# Side-chain swaps in a minibinder for a primase/polymerase domain

The target is a DNA primase/polymerase bifunctional N-terminal domain-containing protein from Actinomycetes, and the sequence used may be a single domain of it.

Target sequence: MHTRVDDELDVTEWLLQAADDPARARAEWQTMDVALLRCGVHFSAIRAPAGVVFAVARSEDRVRVNEYLAAALHGGPVFVDRQSGWYYFLVPSGACASWRVPDTVWLGADSYLGVPHPSIDSSQCLARSSWCVAPDRPEAVCQADAVAQTVNLGRFLLAGARETDDV

The site combines a helix (Arg24 to Met32), strand residues including Val34, Leu36, Arg38 and Tyr112, and loops bearing Asp20, Gln83, Asp110 and Arg128. The binder has 63 residues and meets this surface with two helices.

Starting binder: DEDEEIEKKAEKLIKKFEMIMDRLNELLENGGDGPENEFKIDWYKDMLEWVFKIFMKAMEKLR

Backbone model:
Amino acid sequence: MHTRVDDELDVTEWLLQAADDPARARAEWQTMDVALLRCGVHFSAIRAPAGVVFAVARSEDRVRVNEYLAAALHGGPVFVDRQSGWYYFLVPSGACASWRVPDTVWLGADSYLGVPHPSIDSSQCLARSSWCVAPDRPEAVCQADAVAQTVNLGRFLLAGARETDDV
Amino acid sequence: DEDEEIEKKAEKLIKKFEMIMDRLNELLENGGDGPENEFKIDWYKDMLEWVFKIFMKAMEKLR
Repeated sequence: MHTRVDDELDVTEWLLQAADDPARARAEWQTMDVALLRCGVHFSAIRAPAGVVFAVARSEDRVRVNEYLAAALHGGPVFVDRQSGWYYFLVPSGACASWRVPDTVWLGADSYLGVPHPSIDSSQCLARSSWCVAPDRPEAVCQADAVAQTVNLGRFLLAGARETDDV
Repeated sequence: DEDEEIEKKAEKLIKKFEMIMDRLNELLENGGDGPENEFKIDWYKDMLEWVFKIFMKAMEKLR
């Protein structure tokens, strides 16, 4: 039987497999709430702008956006870097050859990513990055197609809003 | 009191600053030339700028 505490420990250990130095990553989480992890082996990520996410969620309210993302991604993990305004969707580590979504970047084997500790959510006021939807188990990732649908819908809604503003 | 809370936040931010600086120095002395090392340096520099911004905001409340 898994408990929530056991799941968090398992998730933490899964993420640490992507660290160049697990001890450094633990210290970075302890001190900065965010640790630098390698993409492309145990997970990859898709980076998308907050404006697209706000558009598809039809809100800029943090709680409402996070609720939307949880539903749209079927619980797939997403975090936000509030300083940069980028959202990061964890996805399978496979090749990105087929990824063709404008305004996004696939972060694979040639990339590093600052990943917040799984316990850091939007209530942490000193944390730069926080989970909108935290991973609930080891190897929890979004389906890339779900991310693409979400981003493309947001892009479509932004294009529609621009057309009305031009009139 | 409020001043003591701000000073505790500043101490936490100084620890963050010191960790980032130590890591940057290590990368500059021991890191190789290449895009991997550049990503790491850029990330720690960007984190350093963030920590400094929050530190300055906290210090403004003391004044």

All structures and outcomes here are computed predictions, and none has been measured. Each mutant is built on, and compared with, the best design so far, called the incumbent. Headings name binder residues, and the target's residues are marked as such below.

## Leucine in place of Glu36, glutamate in place of Trp43

The pair is predicted to be tolerated, and the incumbent stays. On helix 2, Trp43 lies across target Met32, Val34, Leu36 and Gly114, of which glutamate keeps only Leu36. Position 36 loses its salt bridge to target Arg38 but escapes the like charge of target Asp20. New contacts, including a salt bridge from binder Arg23 to target Glu28, may compensate.

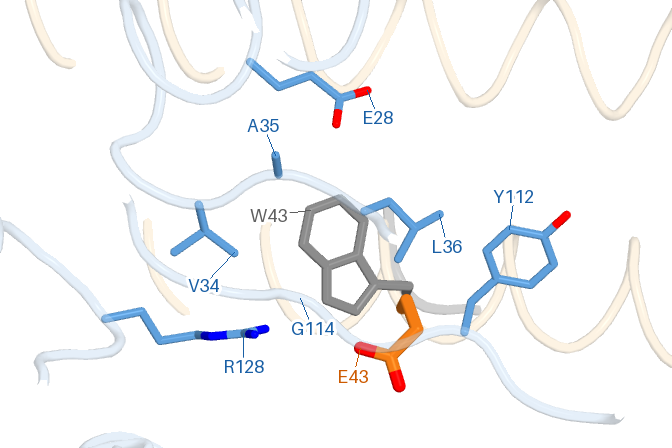
Glutamate in place of Trp43 near target Val34 and Leu36, with the old side chain gray, the new one orange and target residues blue. Each close-up shows one of several predicted models, with close polar atoms joined by dashes; only those that persist from model to model count as bonds in the text.

## Leucine in place of Met19, phenylalanine in place of Trp43

This mutant underperforms badly in silico. Met19, on helix 1, rests against target Ala27, Glu28, Thr31 and Met32, whereas leucine reaches only Thr31. The smaller ring at 43 misses target Gly114, and binder Tyr44 and Met47 slip off target Leu36 and Val34. Packing seems to loosen along both helices, though neither swap can be blamed alone.

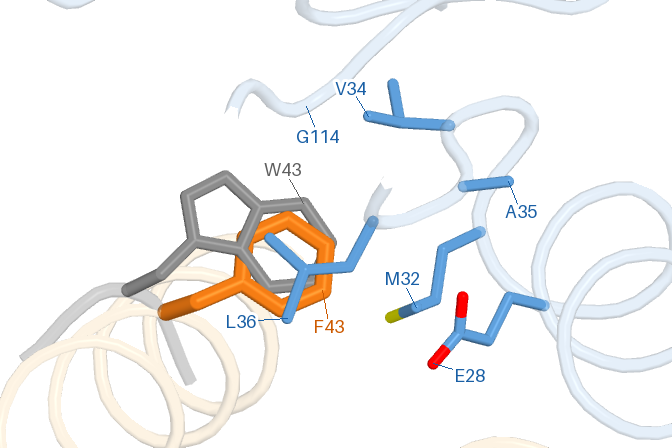
Phenylalanine in place of Trp43, with target Met32, Val34, Leu36 and Gly114.

## Glutamine in place of Glu11 and of Phe39

The mutant is predicted to bind more tightly and becomes the incumbent. Phe39, on helix 2, only grazes the target, while glutamine hydrogen-bonds to the backbone of target Asp110 and Tyr112 and packs against Ser111. Exposed backbone suits an amide, making this the likelier source of the gain. Position 11 makes no lasting contact either way.

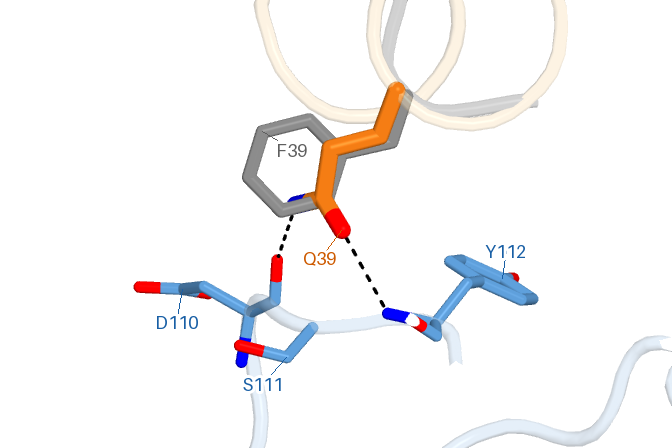
Glutamine in place of Phe39, with target Asp110, Ser111 and Tyr112.

## Methionine in place of Gln39, aspartate in place of Lys40

These swaps are computed to be highly unfavorable, and the binder can no longer be placed reliably. Methionine's side chain cannot reproduce the hydrogen bonds of Gln39. Lys40 pairs with target Asp20 and lies against target Leu36 and Tyr112, so a short acid here plausibly turns attraction into repulsion.

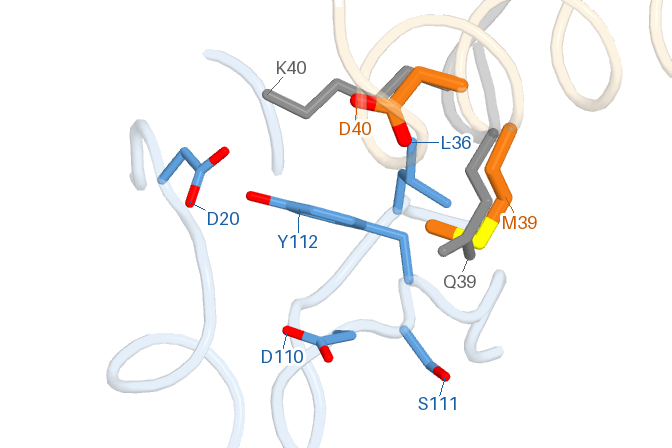
Methionine in place of Gln39 and aspartate in place of Lys40, laid onto the earlier pose near target Asp20 and Tyr112.

## Arginine in place of Lys9, methionine in place of Lys16

Together these helix 1 swaps are predicted to be advantageous, and both join Gln11 and Gln39 in the incumbent. Arg9 reaches target Leu126, where lysine had no stable contact. Met16 covers target Thr31 and Met32 as lysine did, but without bringing a charge to a largely nonpolar patch. Either change could contribute.

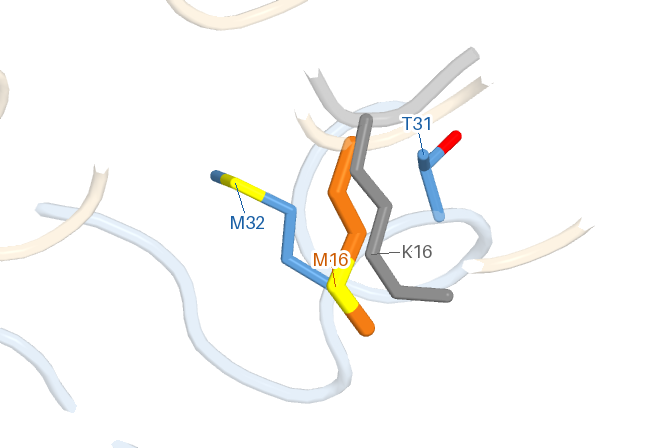
Methionine in place of Lys16, with target Thr31 and Met32.

## Arginine in place of Met47, lysine in place of Phe52

The mutant draws level in silico and is not kept. Met47, on helix 2, packs against target Val34 and Arg128. Arginine keeps the Val34 contact, perhaps offsetting the like charge it brings near Arg128. Position 52 stays clear of the target.

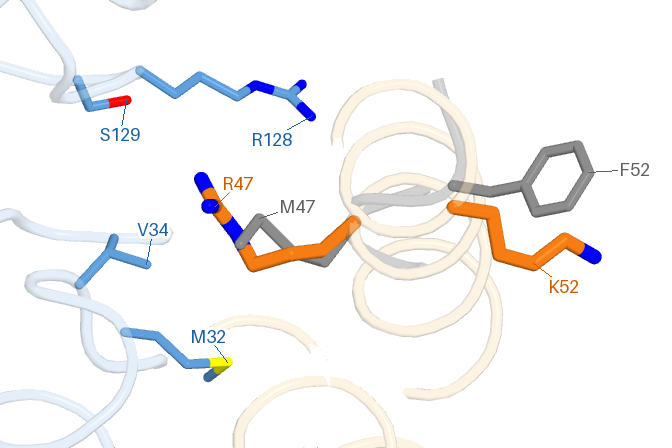
Arginine in place of Met47 and lysine in place of Phe52, with target Val34 and Arg128.

## Glutamine in place of Met16, isoleucine in place of Gln39

Predicted binding is essentially unchanged, so the incumbent stands. Isoleucine forfeits the backbone hydrogen bonds at 39 and touches only target Tyr112. Gln16, however, keeps its packing and adds a hydrogen bond to the backbone of target Thr31, while binder Lys53 gains one to target Gln83. Gains and losses may cancel.

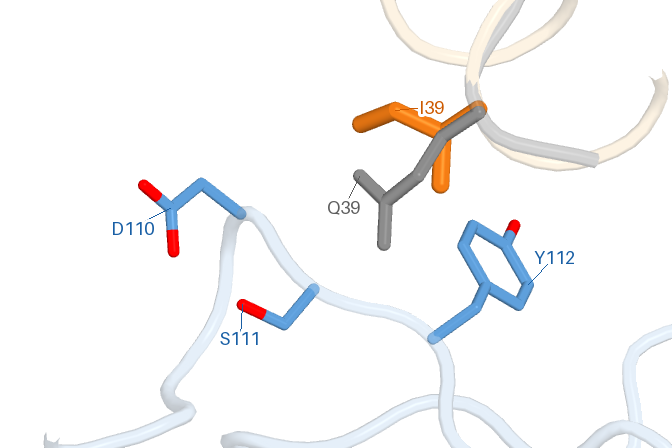
Isoleucine in place of Gln39, with target Asp110, Ser111 and Tyr112.

## Isoleucine in place of Glu2, aspartate in place of Glu36

Both swaps together are computed to be neutral and are set aside. The shorter acid still pairs with target Arg38 and packs against target Tyr112. Position 2, at the start of helix 1, is outside the interface.

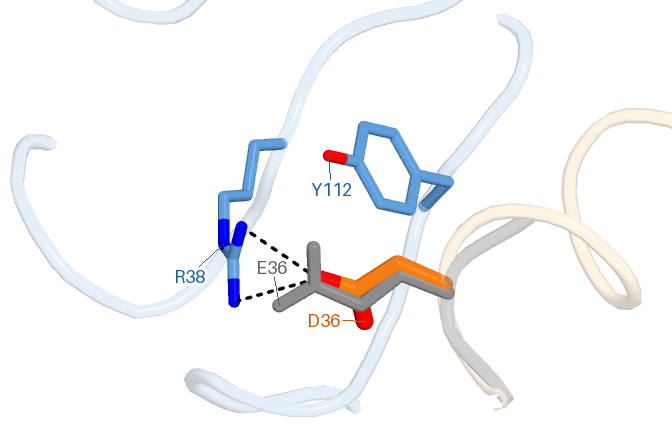
Aspartate in place of Glu36, with target Arg38 and Tyr112.

## Glutamate in place of Arg23, lysine in place of Met47

This mutant is predicted to bind far more weakly, even though Glu23, on helix 1, turns a like-charge encounter with target Arg24 into a salt bridge. Lys47 sits near the positive target Arg128 and, unlike arginine, loses the packing on target Val34. That may be the cost, although Glu23 could also be responsible.

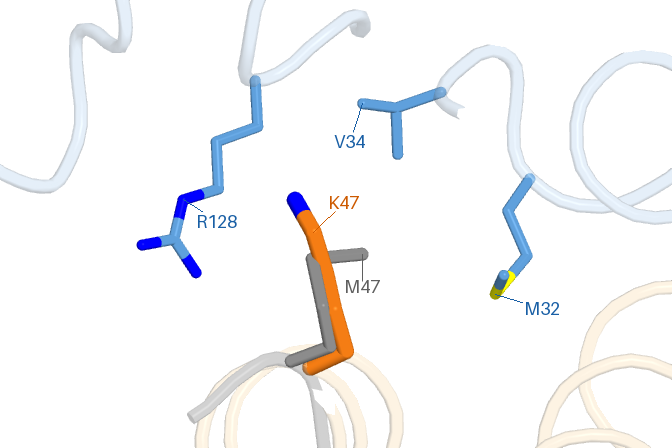
Lysine in place of Met47, with target Met32, Val34 and Arg128.

## Glutamate in place of Arg23, alanine in place of Trp50

The combination is predicted to be severely damaging. Trp50, on helix 2, spans target Gln83, Ala127 and Arg128, and alanine reaches none of them. The binder shifts, bringing its Val51 and Ile54 onto target Met32. Losing the broad ring is a plausible cause, but Glu23, again paired with target Arg24, is shared with the previous mutant and remains suspect.

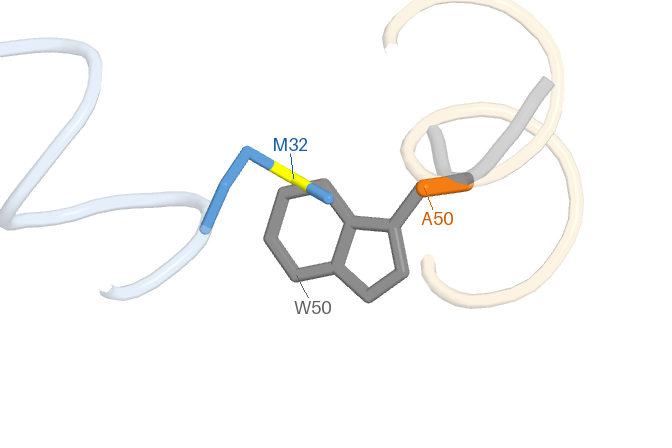
Alanine in place of Trp50 near target Met32, with the old binder laid onto the new pose.

## Leucine in place of Met19, aspartate in place of Glu36

In silico, this mutant matches the incumbent without replacing it. Leu19 now keeps all of methionine's contacts with the target helix, suggesting that its earlier poor fit depended on the surrounding residues, perhaps Phe43. Asp36 lacks the salt bridge to target Arg38 this time, at no evident cost.

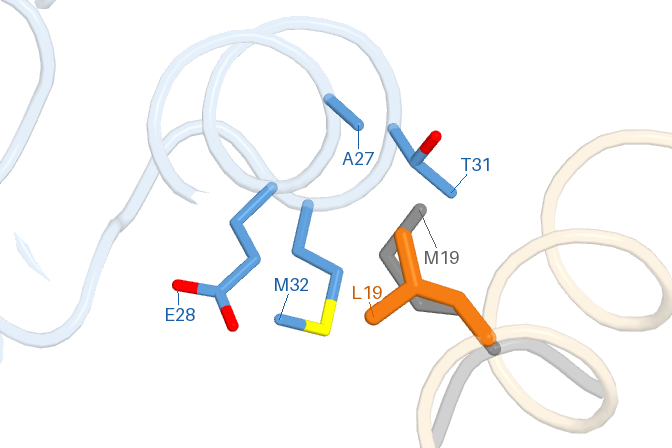
Leucine in place of Met19, with target Ala27, Glu28, Thr31 and Met32.

## Aspartate in place of Glu36, arginine in place of Met47

The swaps are predicted to be tolerated, and neither is carried forward. Asp36 pairs with target Arg38, and Arg47 packs against target Met32 and Val34 despite the nearby charge of Arg128. Nonpolar contact at 47 may thus matter more than charge.

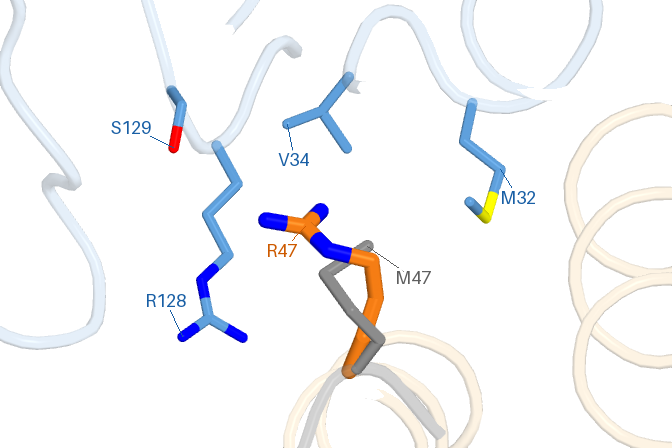
Arginine in place of Met47, with target Met32, Val34 and Arg128.

## Tryptophan in place of Lys12, asparagine in place of Tyr44

The result is computed to be strongly unfavorable, with no dependable binding arrangement. Lys12, on helix 1, forms a salt bridge with target Asp33 that tryptophan cannot make. Tyr44, on helix 2, hydrogen-bonds to target Glu28 and packs against target Leu36, a span probably beyond asparagine. Either loss could dominate.

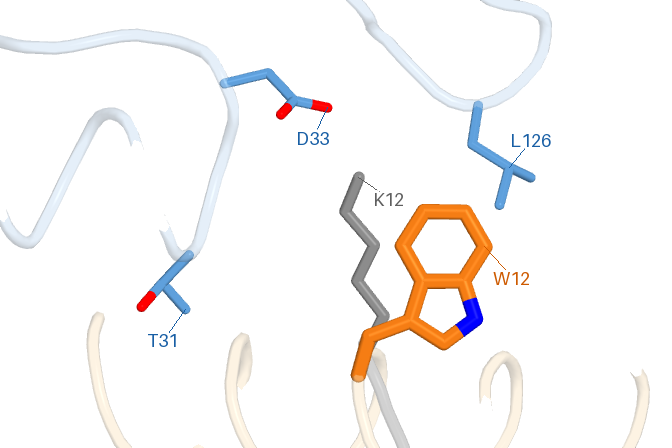
Tryptophan in place of Lys12, laid onto the earlier pose near target Thr31, Asp33 and Leu126.

## Asparagine in place of Lys15 and of Asp46

Little changes in predicted binding, and the incumbent remains. Asn46, on helix 2, exchanges the salt bridge with target Arg128 for a hydrogen bond, so a neutral polar partner appears sufficient. Position 15 only brushes target Thr31 in both forms.

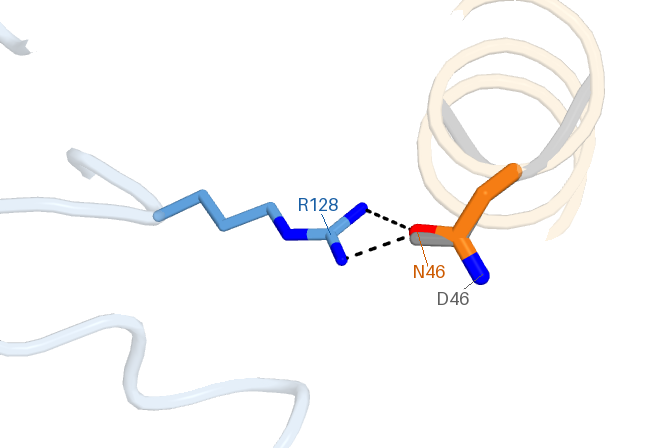
Asparagine in place of Asp46, with target Arg128.

## Leucine in place of Trp43, glutamate in place of Trp50

The mutant underperforms by a wide margin in silico. Leu43 touches target Leu36 and Tyr112 but leaves Met32, Val34 and Gly114. Glu50 retains only target Gln83, forming no salt bridge with Arg128. Since an earlier mutant tolerated losing Trp43, position 50 is the stronger suspect.

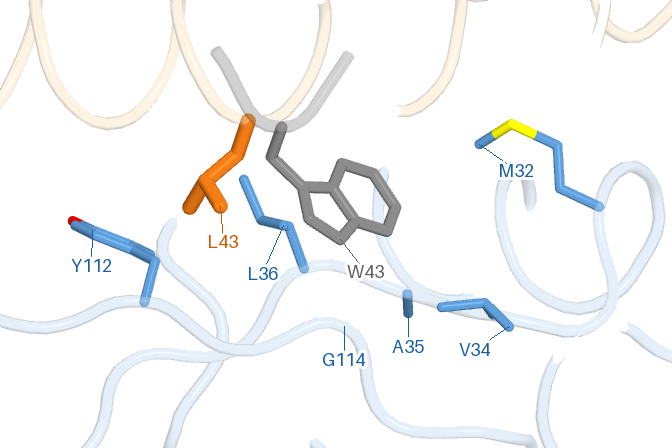
Leucine in place of Trp43, with target Met32, Val34, Leu36 and Tyr112.

## Arginine in place of Glu36 and of Gln39

This pair is computed to be neutral and is not adopted. Arg36 faces the like charge of target Arg38 but finds a new partner in target Asp110. Arg39 keeps a hydrogen bond to that aspartate's backbone. With both charges on offer, this edge of the site seems able to accommodate either sign.

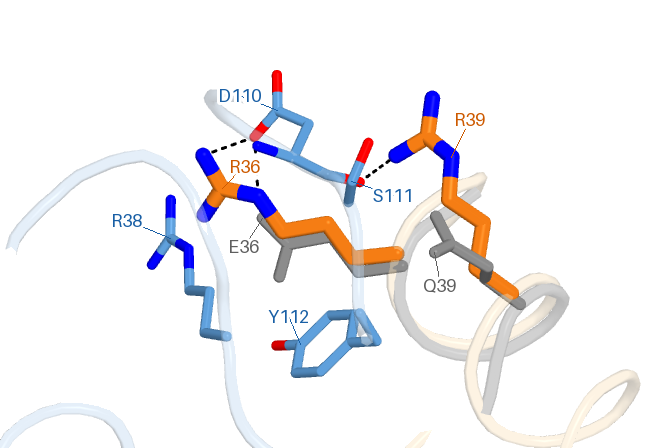
Arginine in place of Glu36 and of Gln39, with target Arg38, Asp110 and Tyr112.

## Valine in place of Ile20, histidine in place of Glu26

The mutant is predicted to bind about as tightly as the incumbent, which stays. The smaller valine nearly loses contact with target Met32, and histidine drops a marginal contact with target Arg24. Both helix 1 positions appear peripheral.

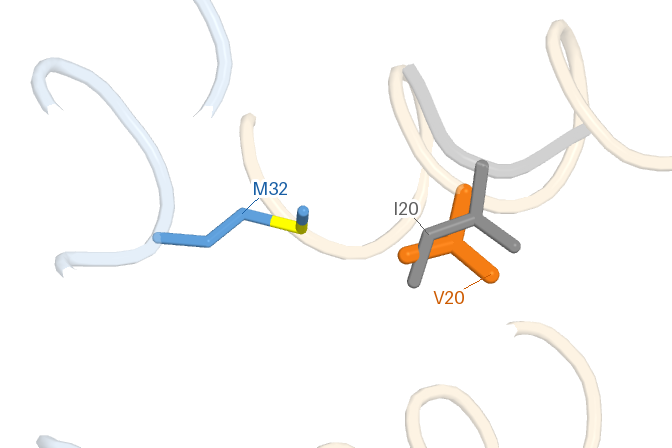
Valine in place of Ile20, with target Met32.

## Isoleucine in place of Gln39 and of Trp50

Much weaker binding is predicted. Ile39 again loses its backbone hydrogen bonds. Ile50 touches target Gln83 and Arg128 but misses Ala127, and binder Asp46 lets go of Arg128. Ile39 was tolerated alongside Gln16, which points toward the missing tryptophan without isolating it.

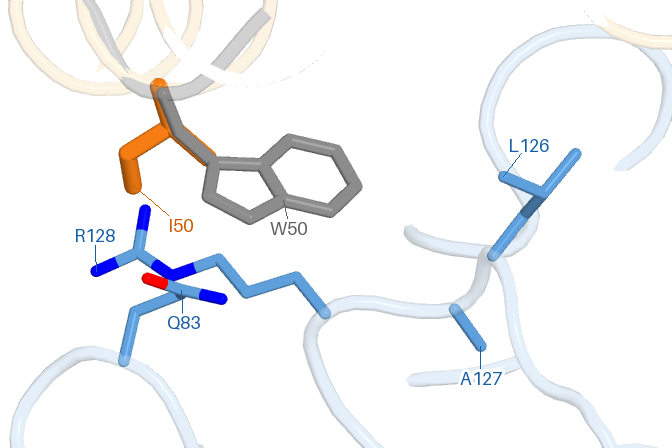
Isoleucine in place of Trp50, with target Gln83, Ala127 and Arg128.

## What the predictions favor

The best design carries Arg9, Gln11, Met16 and Gln39. It far outperforms the starting binder in silico, and its interface is modelled with confidence.

Final binder: DEDEEIEKRAQKLIKMFEMIMDRLNELLENGGDGPENEQKIDWYKDMLEWVFKIFMKAMEKLR

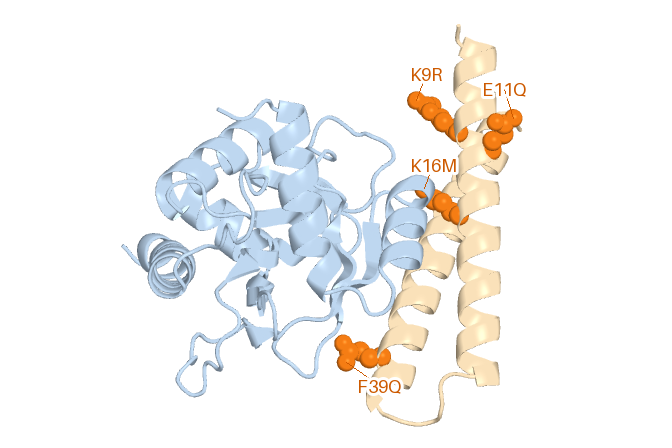
The final complex, with the target pale blue, the binder pale orange and the side chains that differ from the start as orange spheres.

The predictions favor nonpolar cover for target Met32, Val34 and Leu36, supplied by binder Met16, Met19, Trp43, Tyr44 and Met47, and a broad ring at 50 against the target's Arg128 loop. Every mutant lacking Trp50 fares far worse, whereas the evidence for Trp43 is mixed. Around this core they favor glutamine at 39 for the target's exposed backbone, arginine at 9 near target Leu126, and lysines at 12 and 40 facing target Asp33 and Asp20. Position 36 accepts acidic, basic or nonpolar side chains, and 46 accepts an amide.

The predictions argue against shrinking Trp50 or Tyr44, placing an acid at 23 or 40, and giving up packing on target Val34 at 47. Because every swap comes paired with another, these assignments remain inferences.